Designing a minibinder against an EthD domain-containing protein

Our target is an EthD domain-containing protein from Alphaproteobacteria, and we may be looking at just one domain of it.

Here is its sequence: MIKLIYALRRRNDFSLQAFHERWLVHGRLVTEVAAAIRASDYFQSHTIDAPVNVQLAAMRGITAPPFDGVAEIWWTSLDELMIGAASREGQAAYARLLEDERQFIDLANSSIFLTEEHTIFGNRGRR

The site is a mostly helical stretch of its surface, mixing nonpolar and charged side chains.

We start from this 82-residue minibinder: SLFLELLKKIKDDPDPESRLKIARMALAYLERNKDDDGDEDEEETIELLFDIAEEESDKKVRVILAMMTFMLAQREAQRNSQ

A model of the two together, with the target as the first chain:
């Protein structure tokens, strides 16, 4: 299995809370088009506005601001991703997704990339 | 063109091993001619790729068709941005 990591920064006209609420609405669109893009799973991790975040970064000398959330989209294989992305319905779905993303995501300051997960420790072993 | 002839052969060939060989040839042709611009048939070519992929039962062939679709779409987007 592979997954796409989408690390998001919100547009400057959104509070963190408004961004997270809007992102949940976007999640309904992702659910609607999941079959067209052949995705197997989708998750949203909403950044917690907690004072400890500052200390976690400072302890490591990290100066980059945290992202406002992280999306995960999973496929059973890279081939499934490619087949979906190249289909008519997949291309229409990705166009709809991107247009909706422009409404609340600061795309220029967000980051997106494919990964392969390696379990080091934990109880998640079902992915 | 040679590329379109290869695509049509993929559509008509009943043998998945033969279709795979032809698809690899078409991909190699497309990679070698990536600076070809001014092809007025490119939108028609992408539609043909969609049609072939919708009917293709062999997953390996579908992946190569998908790669070709991506390459053509990317080239079209770059031409339109300039």
């Amino acid at each position: 299995m592979i997954k796409l990591i989408y690390a998001l920064r919100r547009r400057n006209d959104f509070s963190l809370q408004a961004f997270h609420e809007r992102w949940l609405v976007h999640g309904r669109l992702v659910t609607e088009v999941a079959a067209a893009i052949r995705a197997s799973d989708y998750f949203q991790s909403h950044t917690i506005d907690a004072p400890v975040n500052v200390q976690l970064a400072a302890m490591r000398g990290i100066t980059a601001p945290p992202f406002d959330g992280v999306a995960e989209i999973w496929w059973t294989s890279l081939d499934e991703l490619m087949i979906g992305a190249a289909s008519r319905e997949g291309q229409a779905a990705y166009a709809r997704l991107l247009e909706d993303e422009r409404q609340f995501i600061d795309l220029a300051n967000s980051s997106i990339f494919l990964t392969e997960e390696h379990t080091i420790f934990g109880n998640r072993g079902r992915r | 063109s040679l590329f379109l002839e290869l695509l049509k052969k993929i559509k008509d060939d009943p043998d998945p091993e033969s279709r795979l060989k032809i698809a690899r040839m078409a991909l190699a042709y497309l990679e070698r001619n990536k600076d070809d611009d001014g092809d007025e048939d490119e939108e028609e070519t992408i539609e043909l790729l969609f049609d072939i992929a919708e009917e293709e039962s062999d997953k390996k062939v579908r992946v190569i068709l998908a790669m070709m679709t991506f390459m053509l779409a990317q080239r079209e987007a770059q031409r339109n941005s300039q």

Two binder helices meet the site. On helix 3, Glu47, Asp51 and Glu54 form salt bridges with the target's Arg88, and Phe50 rests alongside. Helix 4 lies against the target from Asp79 to Ala86. Every structure here is computed rather than measured, so take each effect on binding as a prediction. Each trial modifies the best design so far, which we call the template.

1. We begin on helix 4, changing lysine 59 to glutamate and phenylalanine 70 to leucine. Lys59 forms a salt bridge with the target's Glu80 and touches Ile83, while Phe70 rests on its Met82 and Ala85. Predicted affinity falls, and we keep the starting design. The variant cannot be placed reliably, but repulsion between Glu59 and the target's Glu80 is a plausible cause.

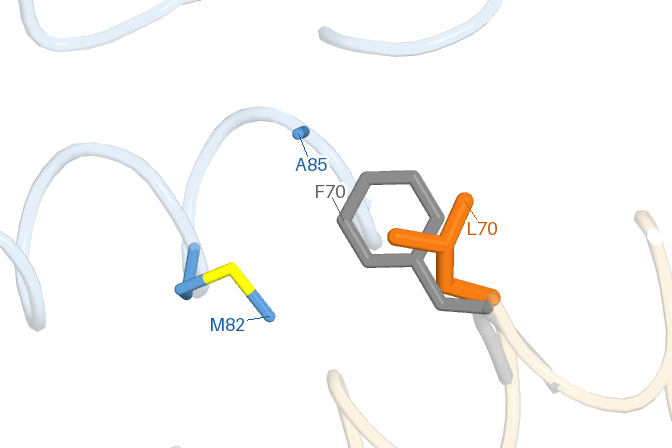
Phenylalanine 70 (gray) to leucine (orange), overlaid on the template's pose, with target Met82 and Ala85 in blue. Each close-up shows one of several predicted models, with close polar atoms joined by dashes; only those that persist from model to model count as bonds in the text.

2. Next come glutamate 47 to tyrosine, threonine 69 to glutamate and phenylalanine 70 to valine. On the target, Glu47 pairs with Arg88, Thr69 touches Ala86, and Phe70 covers Met82 and Ala85. Predicted binding is much weaker, with no dependable pose. Losing a charge pair, putting an acid on a nonpolar spot and shrinking a hydrophobic side chain could each contribute.

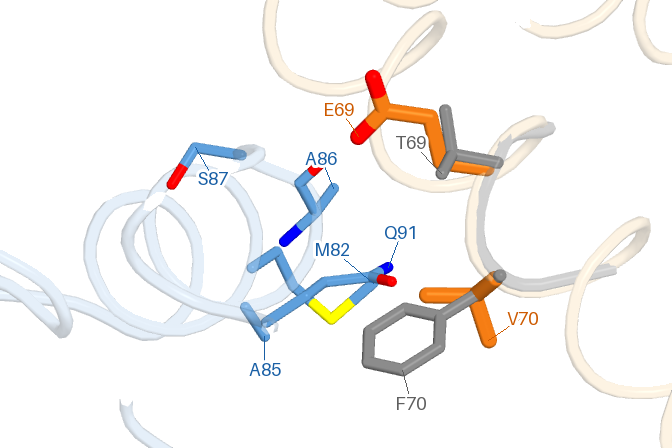
Phenylalanine 70 to valine and threonine 69 to glutamate, overlaid on the template's pose near target Met82, Ala85 and Ala86.

3. Now a single change, phenylalanine 50 to glutamate. The ring lies against the target's Ser87, Arg88 and Gln91. This is predicted to be harmful, and the binder's placement becomes uncertain. Even polar residues have carbon-rich surfaces, which a flat ring probably covers better than a carboxylate can.

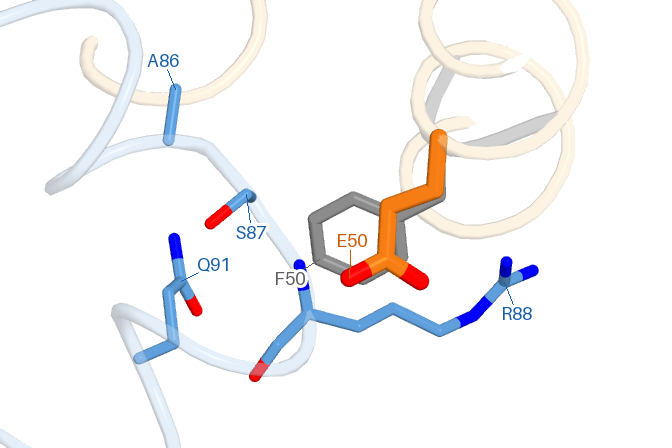
Phenylalanine 50 to glutamate, overlaid on the template's pose beside target Ser87, Arg88 and Gln91.

4. We change aspartate 51 to glutamate, valine 63 to threonine and phenylalanine 70 to histidine. Their target partners are, respectively, Arg88, Asp79 with Ile83, and Met82 with Ala85. Predicted affinity falls sharply, and no trustworthy pose emerges. The shapes are similar, but two nonpolar side chains become more polar, which may suit this patch poorly.

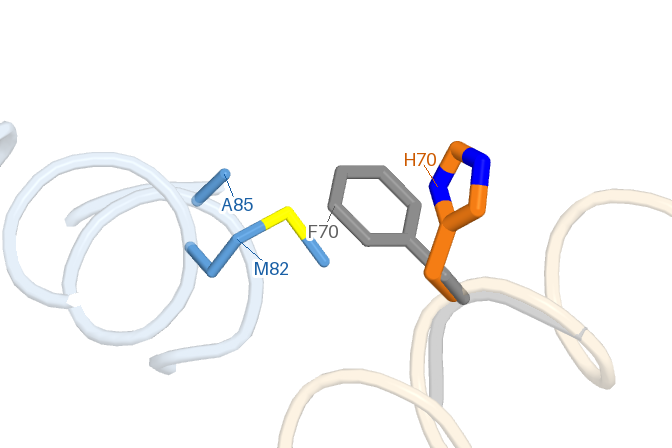
Phenylalanine 70 to histidine, overlaid on the template's pose with target Met82 and Ala85.

5. Consider asparagine 33 to histidine with phenylalanine 70 to leucine. Asn33 sits in a loop with no lasting target contact, and Phe70 meets the target's Met82 and Ala85. Predicted affinity rises, so both changes enter the template. Leu70 keeps those partners and adds Ala86, suggesting a better fit, although we cannot separate its effect from that of His33. Looking back, Glu59 becomes the likelier problem in trial 1.

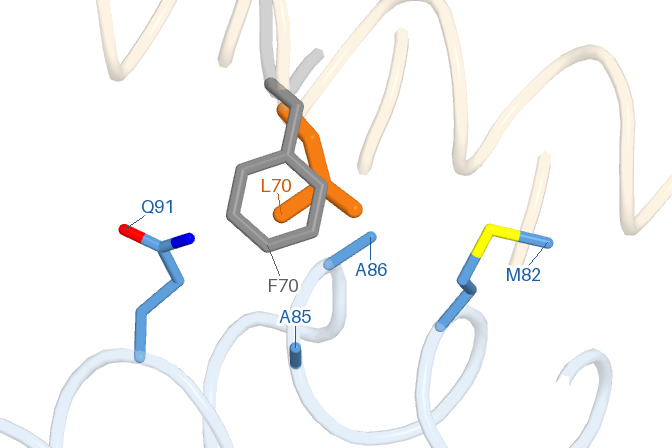
Phenylalanine 70 to leucine, with target Met82, Ala85, Ala86 and Gln91.

6. On helix 4, we change lysine 59 to tyrosine, alanine 66 to leucine and alanine 73 to asparagine. Lys59 contacts the target's Glu80 and Ile83, Ala66 just grazes its Met82, Ile83 and Ala86, and Ala73 has no regular partner. The predicted effect is strongly negative. Without a reliable pose we can only infer why: the Glu80 salt bridge cannot form, and leucine may crowd a space that suits alanine.

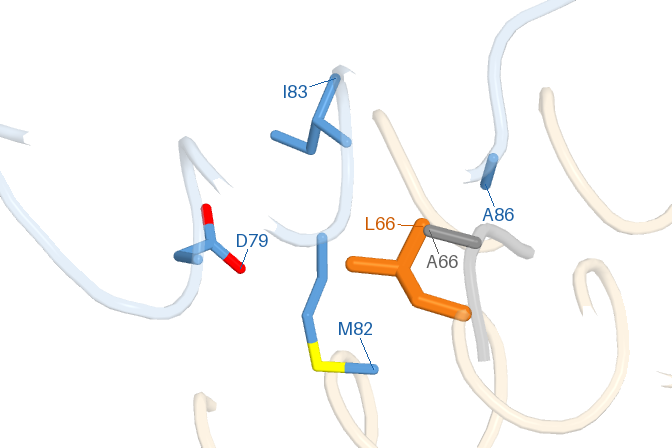
Alanine 66 to leucine, among target Asp79, Met82, Ile83 and Ala86.

7. This trial combines glutamate 54 to aspartate, arginine 62 to valine and threonine 69 to aspartate. Glu54 pairs with the target's Arg88, close to its Glu89. Arg62 touches the target's Ile83, near its Arg38, and Thr69 rests on its Ala86. The set is expected to reduce affinity greatly, and the pose is unresolved. Perhaps the shorter acid reaches Arg88 poorly, or a charge against Ala86 is costly, as suspected in trial 2.

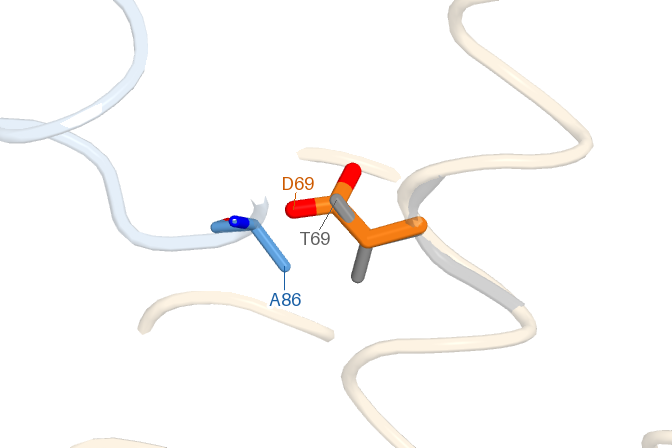
Threonine 69 to aspartate, overlaid on the template's pose next to target Ala86.

8. We return to phenylalanine 50 to glutamate, now on the template carrying His33 and Leu70. The ring still covers the target's Ser87, Arg88 and Gln91. Predicted binding is far weaker, with no settled placement. The updated template apparently still depends on that ring.

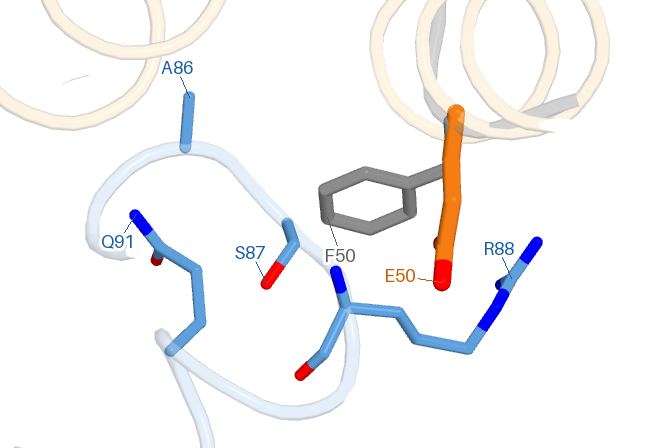
Phenylalanine 50 to glutamate, superimposed on the template's pose with target Ser87, Arg88 and Gln91.

9. Take methionine 67 to lysine, at a helix 4 position that touches the target's Met82. The change is predicted to be helpful, and Lys67 joins the template. It still touches Met82, so the contacts do not explain the gain. Possibly lysine's carbon chain preserves the packing while its charged tip sits comfortably in water.

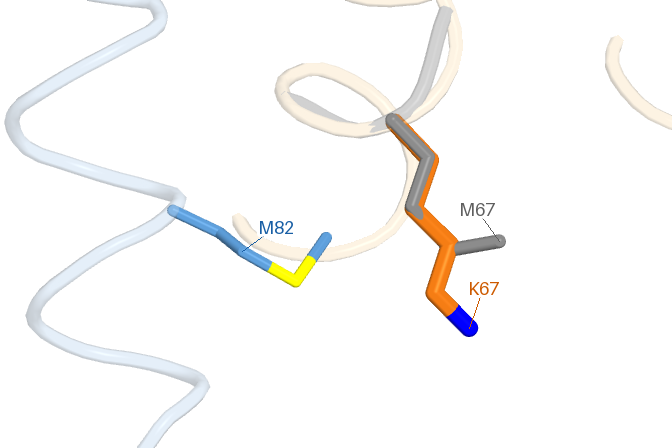
Methionine 67 to lysine, beside target Met82.

10. Here lysine 9 to glutamine accompanies phenylalanine 50 to glutamate. Lys9, on helix 1, makes no sustained target contact, while Phe50 lies on the target's Ser87, Arg88 and Gln91. Predicted affinity falls steeply, and the pose is uncertain. Given trials 3 and 8, losing the ring is the likely cause.

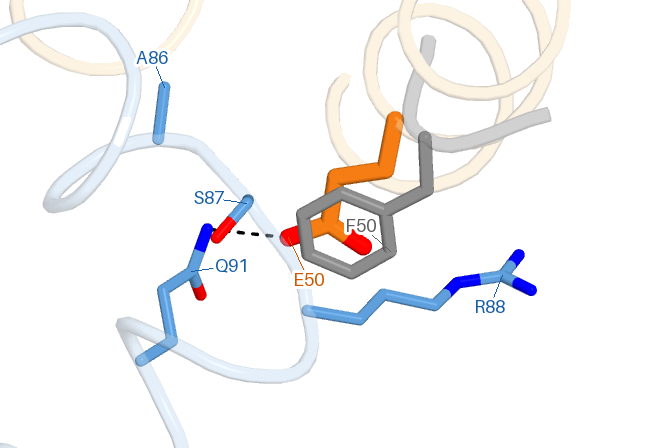
Phenylalanine 50 to glutamate, with target Ala86, Ser87, Arg88 and Gln91.

11. On helix 3, we change glutamate 47 to aspartate and phenylalanine 50 to serine. Glu47 forms a salt bridge with the target's Arg88, and Phe50 spans its Ser87, Arg88 and Gln91. Together they are predicted to be very harmful changes. Asp47 makes a backbone hydrogen bond with Arg88 in place of the bridge, and Ser50 touches only Arg88. Both replacements seem too short to do the original jobs.

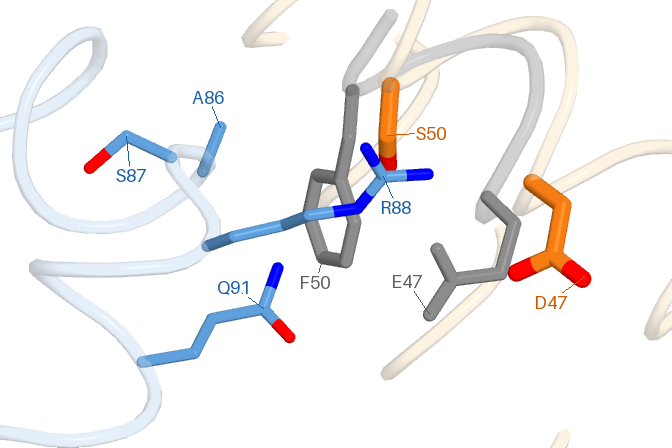
Phenylalanine 50 to serine and glutamate 47 to aspartate, with target Ser87, Arg88 and Gln91.

12. Next are aspartate 39 to isoleucine, phenylalanine 50 to glutamate and arginine 79 to alanine. The binder's Asp39, in a loop, and Arg79, on helix 4, lack stable target partners. Phe50 contacts the target's Ser87, Arg88 and Gln91. The predicted effect is large and negative. There is no reliable pose to inspect, but the missing ring could again account for it.

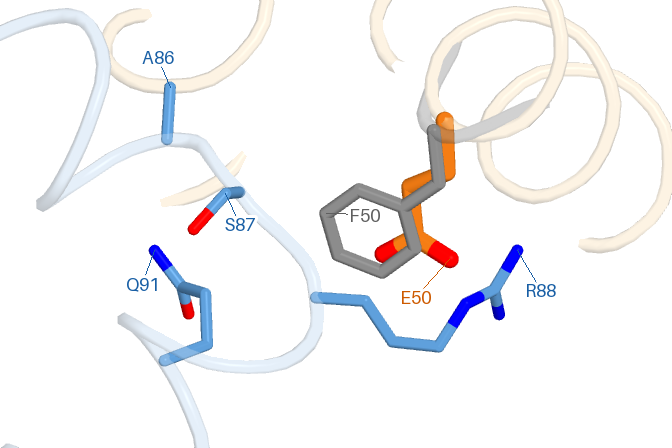
Phenylalanine 50 to glutamate, laid over the template's pose near target Ser87, Arg88 and Gln91.

13. We combine aspartate 15 to serine, phenylalanine 50 to glutamate and serine 57 to threonine. Asp15 and Ser57 are loop residues without persistent target contacts, while Phe50 sits against the target's Ser87, Arg88 and Gln91. Predicted binding is much weaker. Glu50 touches Arg88, forms a salt bridge with it and hydrogen bonds to Gln91. However, the Ser87 contact goes, and the binder's Glu47 trades its Arg88 bridge for a backbone hydrogen bond. The new acid may simply displace an existing one.

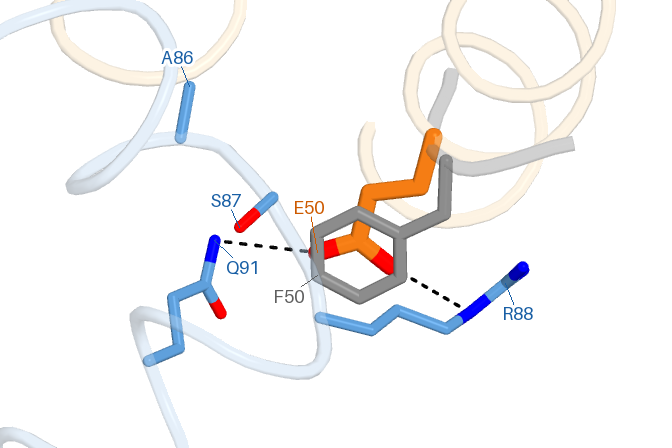
Phenylalanine 50 to glutamate, alongside target Ser87, Arg88 and Gln91.

14. Now we have leucine 49 to alanine, phenylalanine 50 to glutamate and arginine 62 to methionine. Leu49, on helix 3, has no consistent target contact. Phe50 covers the target's Ser87, Arg88 and Gln91, and Arg62 meets its Ile83 near Arg38. This is expected to reduce affinity severely. Met62 retains Ile83, and Glu50 bonds to Arg88 and Gln91, but the ring's packing and Glu47's salt bridge are gone. Those losses could mask whatever methionine contributes.

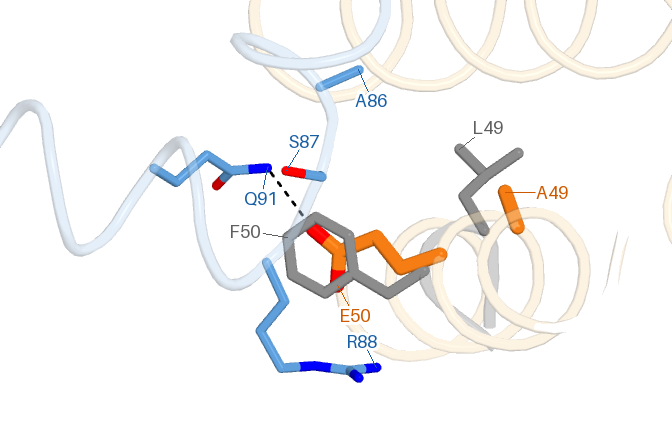
Phenylalanine 50 to glutamate and leucine 49 to alanine, with target Ser87, Arg88 and Gln91.

15. This trial brings aspartate 15 to serine, arginine 62 to methionine and alanine 73 to asparagine. Only Arg62 steadily contacts the target, touching Ile83 with its positive charge close to Arg38. The combination is expected to enhance affinity, and all three changes enter the template. Met62 keeps the Ile83 contact without the like-charge encounter, Asn73 hydrogen bonds to the target's Gln91, and Ser15 gains no partner. Less repulsion and a new hydrogen bond are both plausible reasons, though neither is tested alone.

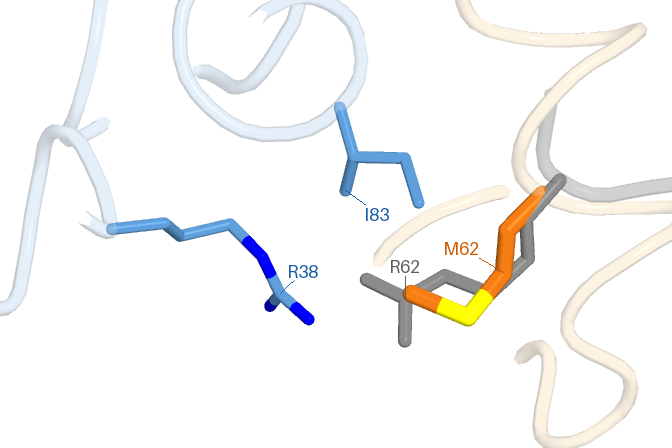
Arginine 62 to methionine, with target Arg38 and Ile83.

16. On this template, we try phenylalanine 50 to glutamate by itself. The ring's target partners remain Ser87, Arg88 and Gln91. Predicted affinity falls. Glu50 lies against Arg88, pairs with its charge and hydrogen bonds to Gln91, while the binder's Glu47 loses its salt bridge. With nothing else changed, this suggests that we are giving up aromatic packing largely to exchange one bridge for another.

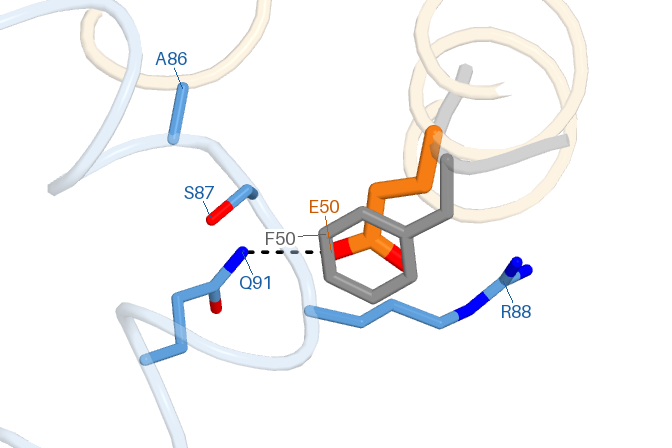
Phenylalanine 50 to glutamate, near target Ala86, Ser87, Arg88 and Gln91.

17. We turn to valine 63 to alanine, on helix 4. Val63 nestles against the target's Asp79 and Ile83. Predicted binding is far weaker. Ala63 reaches only Asp79, the binder shifts, and its Lys59 also loses touch with Ile83. Valine's branched side chain probably helps seat the helix, so trimming it affects a neighbor too.

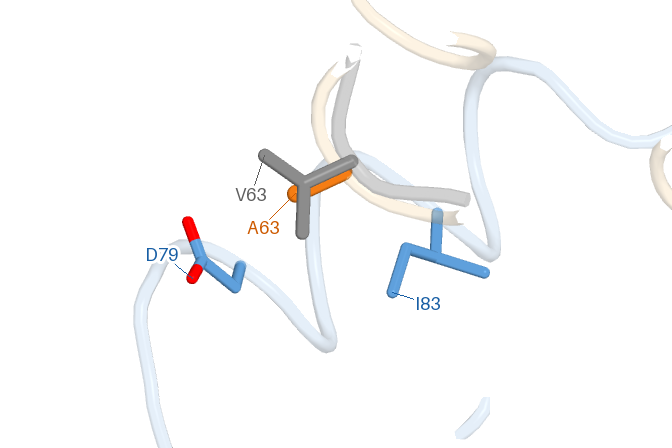
Valine 63 to alanine, with target Asp79 and Ile83.

18. Here we pair glutamate 54 to tyrosine with leucine 70 to alanine. Glu54 bridges to the target's Arg88 near Glu89, and Leu70 covers its Met82, Ala85 and Ala86. The predicted effect is strongly negative, and the binder has no clear placement. Removing a charge pair on one helix and nonpolar bulk on the other may loosen both.

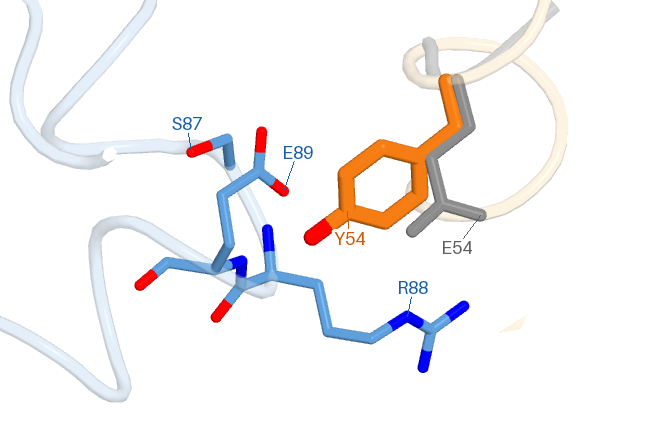
Glutamate 54 to tyrosine, overlaid on the template's pose with target Ser87, Arg88 and Glu89.

19. We change glutamate 47 to lysine, glutamate 54 to arginine and leucine 70 to valine. Both glutamates pair with the target's Arg88, and Leu70 rests on its Met82, Ala85 and Ala86. Predicted affinity falls a long way, leaving no dependable pose. The new positive charges probably repel Arg88, and valine may not reach as far as leucine.

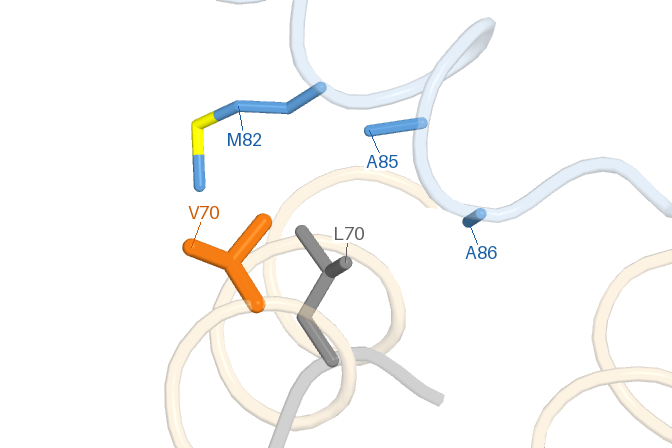
Leucine 70 to valine, with target Met82, Ala85 and Ala86.

The best design overall is the template from trial 15: SLFLELLKKIKDDPSPESRLKIARMALAYLERHKDDDGDEDEEETIELLFDIAEEESDKKVMVILAKMTLMLNQREAQRNSQ

It carries Ser15, His33, Met62, Lys67, Leu70 and Asn73. Its predicted binding is much stronger than that of the starting design, and its interface is modeled with confidence.

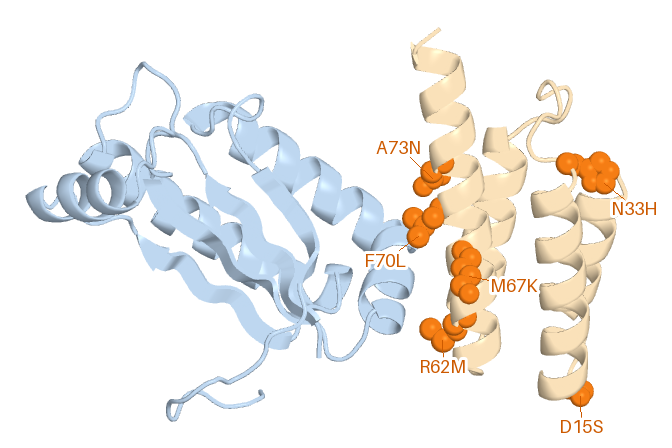
The final complex, with the target pale blue, the binder pale orange and side chains that differ from the start as orange spheres.

So what does this target want from a binder? On helix 3, the predictions favor an aromatic ring among acids. Phe50 covers the target's Ser87, Arg88 and Gln91, while Glu47, Asp51 and Glu54 engage Arg88. The case for the ring is firmer, because those acids are only ever changed alongside other residues.

On helix 4, they favor nonpolar side chains of the appropriate size: Met62 and especially Val63 against the target's Ile83, and Leu70 over its Met82, Ala85 and Ala86. Around these, Lys59 supplies a positive partner for the target's Glu80, Lys67 is preferred to methionine beside its Met82, and Asn73 offers its Gln91 a hydrogen bond.

The predictions argue most clearly against replacing Phe50 with glutamate, even when new polar bonds appear, and against shrinking Val63. The combined changes also suggest avoiding charge reversals at binder positions 47, 54 and 59, bulk at 66, acids at 69, and small or polar side chains at 70.